# Shaping a minibinder for a hibiscus Myb/SANT-like protein

The target is a Myb/SANT-like domain-containing protein from Hibiscus trionum, and the sequence used may be a single domain of it. Its site is formed by two helical stretches and the loops beside them.

Target sequence: MLATKLLTAEIRVNPHIESRVKLLKRQYNALSEMLNIGSGFGWNEEEKCLIAPKDVFDDWVRSRPTAAGLKNKSFLFFDDLVQIFEKERAT

Starting design, a 68-residue minibinder: SSRAERDRRAVDRARSMLRIVRRIVERARGMSEPERRQELSEVDSLADELERKAAAGDAERVRRLFLD

Computed backbone of the complex, before any changes:
Amino acid sequence: MLATKLLTAEIRVNPHIESRVKLLKRQYNALSEMLNIGSGFGWNEEEKCLIAPKDVFDDWVRSRPTAAGLKNKSFLFFDDLVQIFEKERAT
Amino acid sequence: SSRAERDRRAVDRARSMLRIVRRIVERARGMSEPERRQELSEVDSLADELERKAAAGDAERVRRLFLD
């Protein structure tokens, strides 16, 4: 009984942090795609958020629903993530 | 650049990723104080593991966990 409870607790030790890392990677990839490939997207450096007309954003989300939560949201760590991922992905 | 330089950069980037995760957990809304304390402890344990692997020269494991 105790060993089973300890194994269950041990199995769950990392799931939250790994999920948070995965979420950050997904948010970074979506933001980077919109800014580098998408048309009509800009970046507000002071507010750390996307800038786009509503119709531009809605059209993008229609084909890429993972971007739905990024409009009007501050992404405080985007510049930090660029440093982490862009230097690893340089071609 | 040398393998040693790439390994140091990978370790530095992993440190930066963990600092970001730590700050997100610190600011998370809807999380109870015991749950936040547990998640911060898990982040700190990963940071200790990162430093142990860095000291052992195992940057490949660091890169797989945080960058790839």
């Amino acid at each position: 009984m105790l060993a089973t409870k300890l194994l269950t607790a041990e199995i769950r030790v990392n799931p939250h942090i790994e999920s948070r890392v995965k979420l950050l990677k997904r948010q970074y990839n979506a933001l980077s795609e919109m800014l580098n490939i998408g048309s009509g997207f800009g970046w507000n450096e002071e507010e750390k958020c996307l800038i786009a007309p509503k119709d531009v954003f809605d059209d993008w989300v229609r084909s890429r629903p993972t971007a739905a939560g990024l409009k009007n949201k501050s992404f405080l760590f985007f510049d930090d993530l660029v440093q982490i991922f862009e230097k690893e992905r340089a071609t | 650049s040398s393998r040693a330089e790439r390994d140091r950069r990978a370790v530095d980037r992993a440190r930066s990723m963990l600092r970001i995760v730590r700050r997100i957990v610190e600011r998370a809304r809807g999380m109870s104080e015991p749950e936040r304390r547990q998640e911060l402890s898990e982040v700190d344990s990963l940071a200790d593991e990162l430093e142990r692997k860095a000291a052992a020269g195992d940057a490949e494991r660091v890169r797989r966990l945080f960058l790839d």

All structures here are computed, and every effect on binding comes from a model's assessment of the predicted interface rather than from measurement.

At the start, the binder's first helix lies across target Ile17, Val21, Leu24, Phe77 and Ile84, while its second helix meets target His16, Ile17 and Arg20. Each round alters the working design, meaning the best so far, and is compared with it.

## The second and third helices

Round 1. What happens when E39L replaces a glutamate in the binder's second helix with leucine?

Result: Predicted affinity falls, and the starting design stays. Binder Glu39 rests against target His16 and forms a salt bridge with Arg20. Leucine cannot pair with that positive charge, which may be why the variant has no reliable placement on the target.

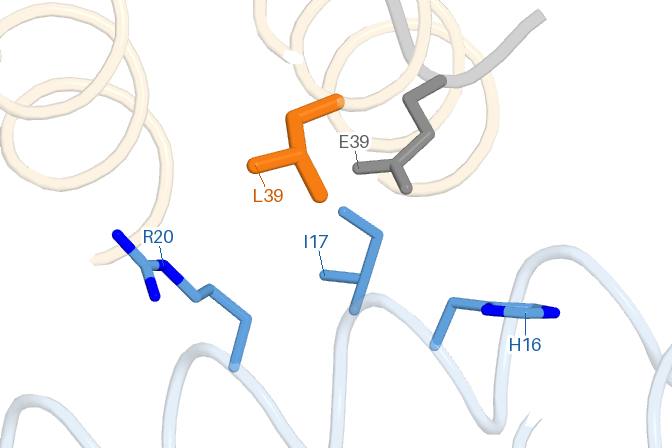
E39L, with the old side chain in gray, the new one in orange, and target His16, Ile17 and Arg20 in blue. These views use one predicted model apiece and draw its polar contacts as dashes; some don't hold up in repeat predictions, and the text doesn't count them.

Round 2. How does F66Y, which adds a hydroxyl to a ring in the third helix, affect the design?

Result: The change is expected to hurt and is dropped. Binder Phe66 only grazes target Val21 and Lys25, and with tyrosine the binding mode is uncertain. Such faint contacts do not explain the loss.

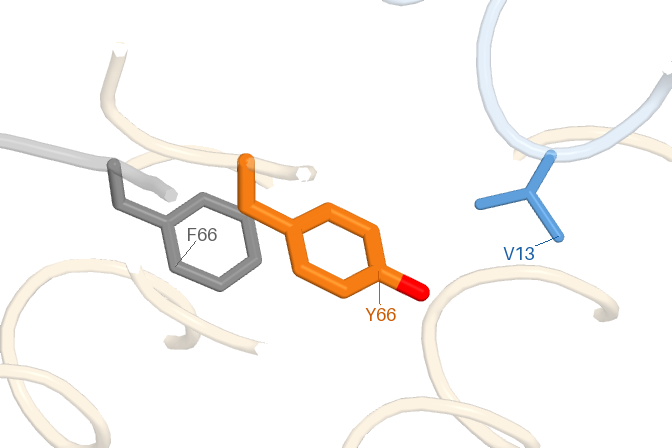
F66Y, shown with target Val13.

## The first helix and the helices beside it

Round 3. S16L exchanges a small polar residue in the first helix for leucine. What follows?

Result: Predicted binding is greatly improved, and S16L enters the working design. Binder Ser16 touches only target Ile84, whereas Leu16 also reaches Asp80 and Gln83. The larger nonpolar side chain probably covers this target helix better, outweighing binder Arg13's loss of its contact with target Lys87 and its salt bridge to Glu88.

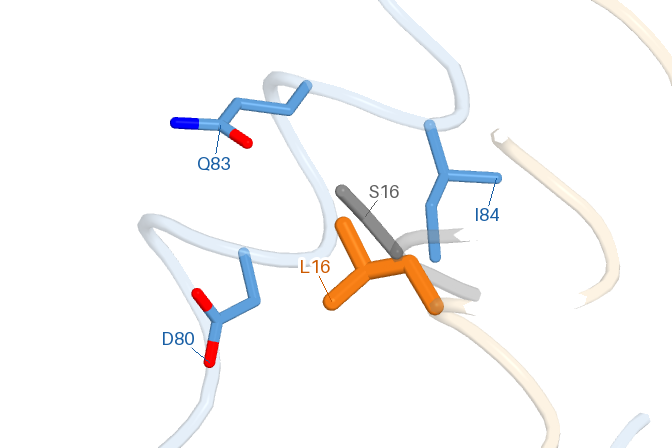
S16L beside target Asp80, Gln83 and Ile84.

Round 4. What does reversing a charge in the third helix with R61D do?

Result: It is predicted to weaken binding sharply, so Arg61 stays. This binder arginine has no consistent target contact, yet the variant cannot be placed with confidence. The contacts leave the outcome unexplained.

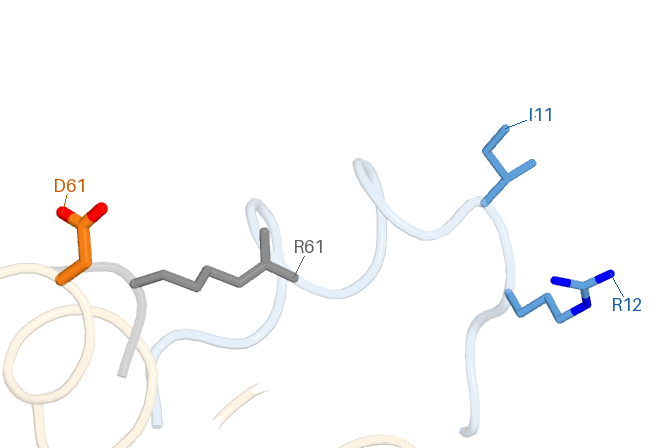
R61D, shown with target Ile11 and Arg12.

Round 5. How do two conservative changes, I20L in the first helix and V43I in the second, fare together?

Result: Predicted affinity falls steeply, and neither is kept. Binder Leu20 retains target Phe77 and Asp80 and adds Ile84, but Ile43 loses the contact Val43 has with target Ile17. The binder shifts: its Arg23 pairs with target Asp80, its Arg27 reaches Phe77, and its Val25 trades Arg20 for Ile17. Meanwhile, binder Leu16 and Met17 leave target Asp80 and Val21, respectively. The new arrangement seems a poorer fit, though neither change can be blamed alone.

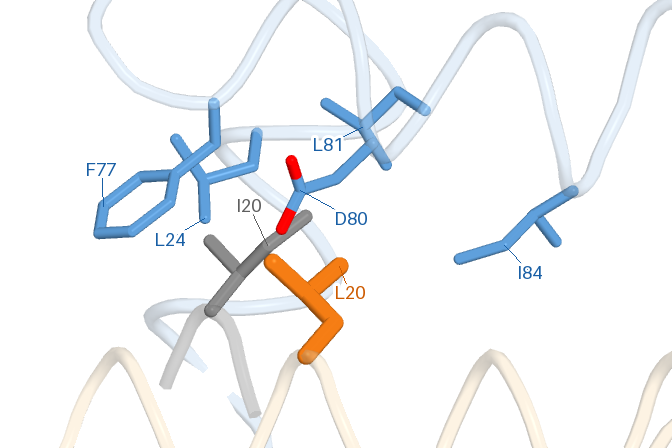
I20L among target Leu24, Phe77, Asp80, Leu81 and Ile84.

Round 6. What is the effect of L16V, which shortens a nonpolar side chain in the first helix?

Result: Predicted binding is much reduced, and Leu16 remains. Leucine spans target Asp80, Gln83 and Ile84, while the valine variant finds no dependable position. Since serine also does far worse than leucine, reach probably matters here as well as nonpolar character.

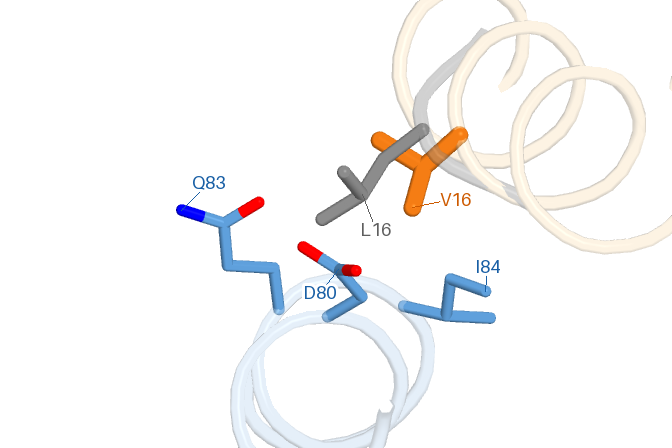
L16V beside target Asp80, Gln83 and Ile84.

Round 7. R23V puts a short, uncharged residue farther along the first helix. How does the design respond?

Result: The change is expected to hurt badly and is discarded. Binder Arg23 lies against target Phe77, and with valine the complex is poorly defined. Arginine's long chain and flat charged tip can both suit an aromatic ring, and valine may be too short to substitute.

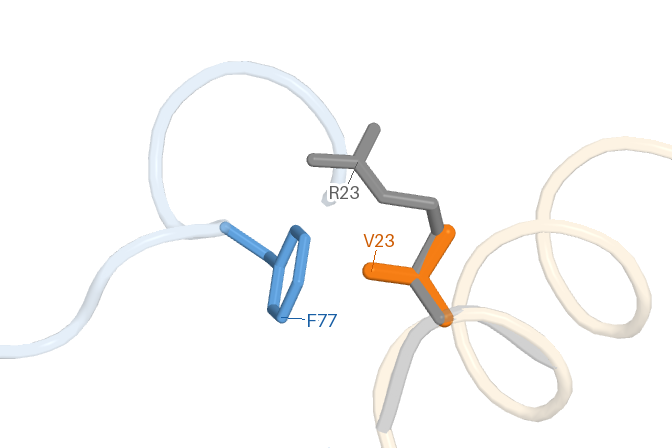
R23V near target Phe77, with the variant overlaid on the earlier design's pose.

Round 8. What if R23Y brings a ring to that position while E39Q removes a charge from the second helix?

Result: The pair is predicted to weaken binding greatly, so both are dropped. In the working design, binder Arg23 meets target Phe77, and binder Glu39 meets His16 and Arg20. The variant has no clear binding mode. Glutamine cannot form the salt bridge to Arg20, but its effect cannot be separated from tyrosine's.

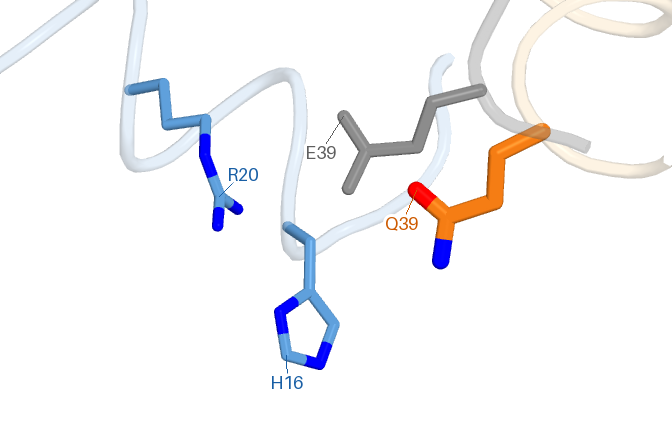
E39Q beside target His16 and Arg20.

## The second helix and the target loop

Round 9. E42Q and E49F replace two glutamates in the second helix. What is the outcome?

Result: Predicted affinity falls a long way, and both glutamates stay. Binder Glu42 touches and hydrogen-bonds to target Asn14, while Glu49 has no regular partner at this stage. The variant's placement is uncertain. A disturbed hydrogen bond or an exposed phenylalanine could each contribute.

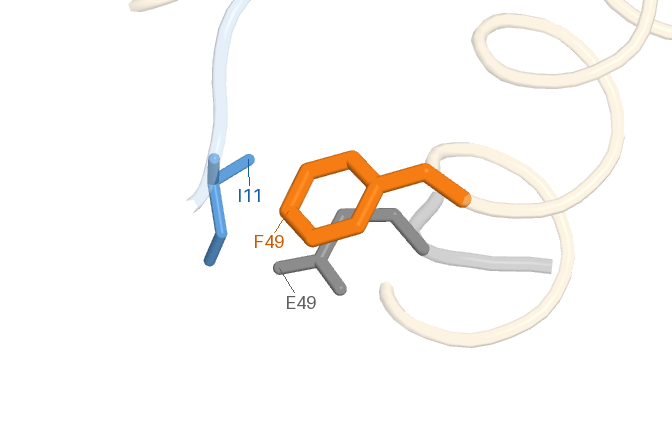
E49F near target Ile11, with the variant superimposed on the earlier design's pose.

## The nonpolar face and its charged borders

Round 10. What comes of I20V and V21I, which shrink one first-helix side chain and enlarge its neighbour?

Result: Predicted affinity rises, and both changes join the working design. Binder Val20 keeps the contacts Ile20 has with target Phe77 and Asp80. Binder Ile21 touches target Ile17, whereas the valine it replaces touches Arg20 as well. These contacts do not account for the gain, and the credit belongs to the pair.

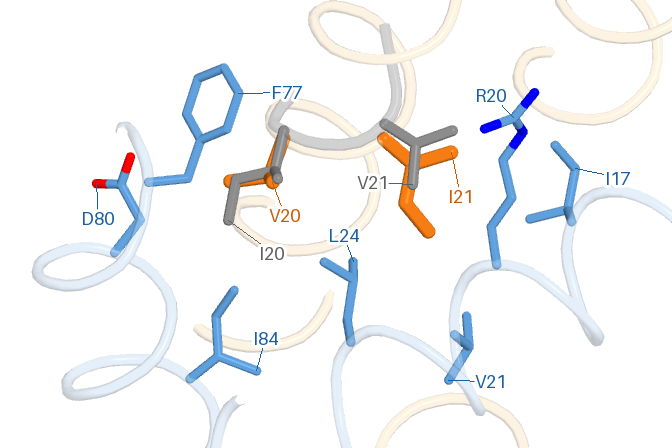
I20V and V21I with target Ile17, Arg20, Val21, Leu24, Phe77, Asp80 and Ile84.

Round 11. How does a charge reversal in the first helix, R23E, turn out?

Result: Predicted binding is strongly reduced, so Arg23 is retained. Binder Glu23 still touches target Phe77, but the binder moves on the target. A negative charge may be a poor match for both the ring and nearby target Asp80.

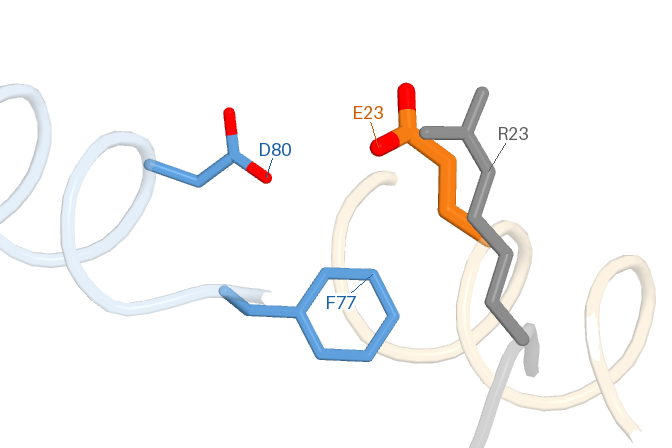
R23E beside target Phe77 and Asp80.

Round 12. What happens when R13Q in the first helix accompanies E39L in the second?

Result: Together they are expected to hurt severely, and neither is adopted. Binder Arg13 hydrogen-bonds to the backbone of target Gln83 and leans on Ile84, while binder Glu39 engages His16 and Arg20. With both replaced, no trustworthy arrangement emerges. E39L is unfavorable alone in round 1, so R13Q's share is unknown.

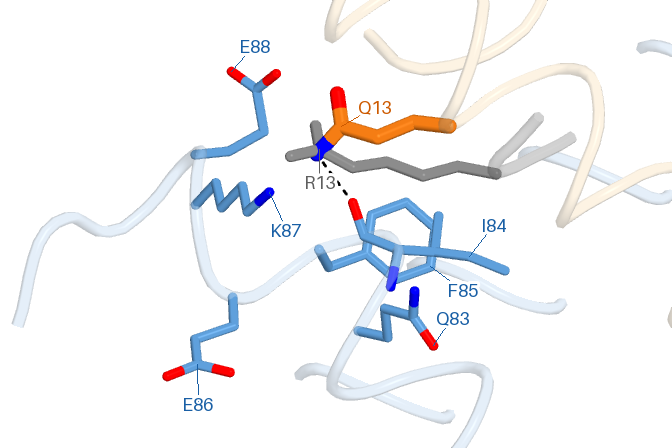
R13Q with the target stretch from Gln83 to Glu88.

Round 13. What does a long, flexible, neutral side chain do in the second helix, as in E39M?

Result: It is predicted to weaken binding markedly and is set aside. Binder Met39 preserves the contact with target His16 but loses the salt bridge to Arg20, and binder Val25 also parts from that arginine. Along with the leucine result, this suggests that position 39 needs its negative charge.

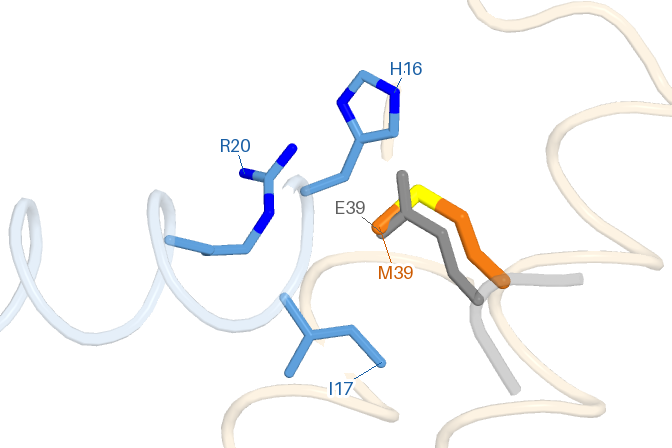
E39M beside target His16, Ile17 and Arg20.

Round 14. V25E and L67R add charges to the first and third helices. Which way does the prediction move?

Result: Predicted affinity falls sharply, and the working design stands. Binder Val25 sits against target Arg20, and binder Leu67 only brushes Lys25 and Ile84. Glutamate might in principle pair with Arg20, but the variant is too uncertainly placed to show this or to reveal which change is responsible.

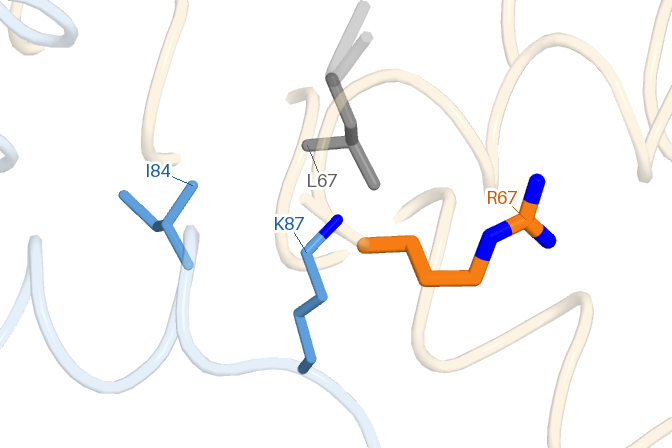
L67R near target Ile84 and Lys87, with the variant overlaid on the earlier design's pose.

Round 15. How does the second helix take E39Y combined with L46S?

Result: Predicted binding is greatly reduced, and both changes are discarded. Binder Glu39 pairs with target Arg20, and binder Leu46 covers target Ile17. The variant does not settle convincingly on the site, plausibly because tyrosine lacks the charge and serine lacks the nonpolar bulk.

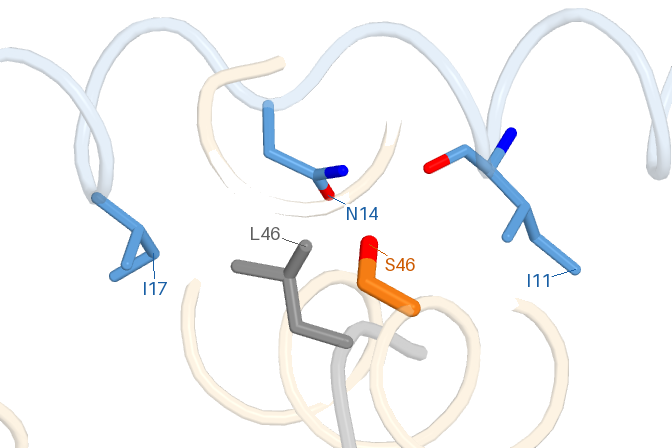
L46S with target Ile11, Asn14 and Ile17, with the variant set onto the earlier design's pose.

## Around target Ile84

Round 16. What follows from L67M, which gives the third helix a more flexible nonpolar side chain?

Result: The change is expected to hurt, so Leu67 stays. Leucine makes only glancing contact with target Lys25 and Ile84, whereas methionine rests against Ile84 and Glu88. The contacts do not explain the decline, a reminder that closer contact need not improve a design.

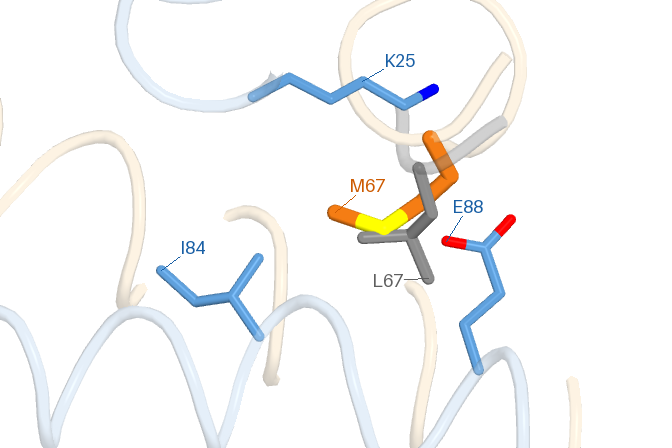
L67M with target Lys25, Ile84 and Glu88.

Round 17. And what follows from the opposite exchange in the first helix, M17L?

Result: It is predicted to strengthen binding and is carried forward. Binder Leu17 touches target Val21 and Ile84, just as Met17 does, so the gain is not explained by new partners. Leucine is less flexible and may fill this nonpolar space at a smaller cost in lost motion.

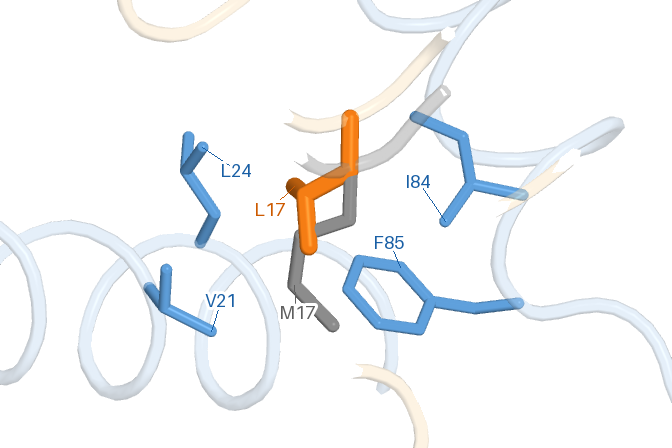
M17L among target Val21, Leu24, Ile84 and Phe85.

## Around target His16

Round 18. What do aromatic residues bring when E42W in the second helix is paired with R61Y in the third?

Result: Predicted affinity falls heavily, and neither is kept. Binder Glu42 now nestles against target Asn14, His16 and Ile17, hydrogen-bonding to the His16 side chain and the backbone of His16 and Ile17. Binder Arg61 scarcely reaches target Glu10. The variant's position is unresolved. A carboxylate suits the free backbone amides at the start of a helix, a role tryptophan cannot fill, although R61Y may also contribute.

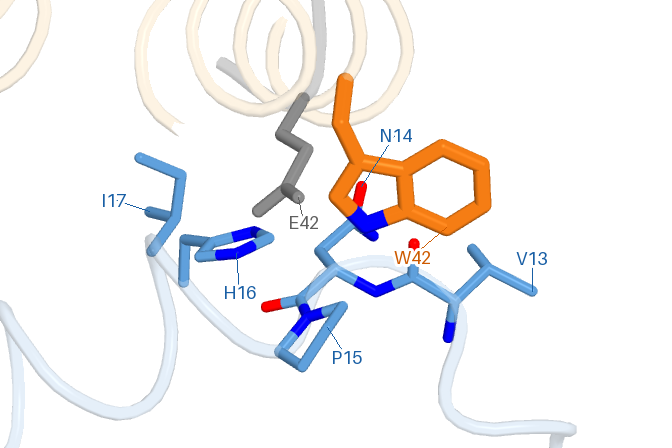
E42W with target Val13 through Ile17, with the variant superimposed on the earlier design's pose.

## The whole interface

The best design carries S16L, M17L, I20V and V21I. Its predicted binding is greatly improved over the start, and its interface is modelled with confidence.

Final sequence: SSRAERDRRAVDRARLLLRVIRRIVERARGMSEPERRQELSEVDSLADELERKAAAGDAERVRRLFLD

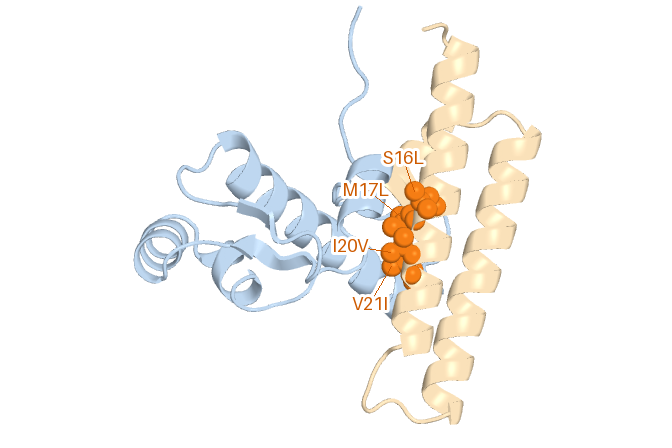
The final complex, with the target in pale blue, the binder in pale orange and the side chains that differ from the start as orange spheres.

## What this target wants from a binder

The predictions favor a closely fitted nonpolar face on the binder's first helix. Leucine is preferred to serine or valine at position 16, against target Asp80 and Ile84, and to methionine at position 17, against target Val21 and Ile84. Binder Val20 and Ile21 are favored as a pair. In the final model, the former meets target Phe77 and Asp80, and the latter meets target Ile17, Arg20, Val21 and Leu24. Binder Ile24, Val25, Val43 and Leu46 complete the nonpolar surface, though none is tested alone.

Around that surface, the predictions favor glutamate at binder position 39 for target Arg20 and arginine at position 23 for target Phe77. Binder Glu42 and Arg13 supply hydrogen bonds to the target backbone and look worth keeping, although they are changed only in pairs. The final model also shows salt bridges from binder Arg13 to target Glu88 and from the untested binder Lys53 to target Glu10.

The predictions argue against removing the charge at binder position 39, shortening Leu16, and shortening Arg23 or reversing its charge. They also favor leaving the third helix as it is, since changes at positions 61, 66 and 67 each lower predicted affinity even though the original residues have little contact with the target.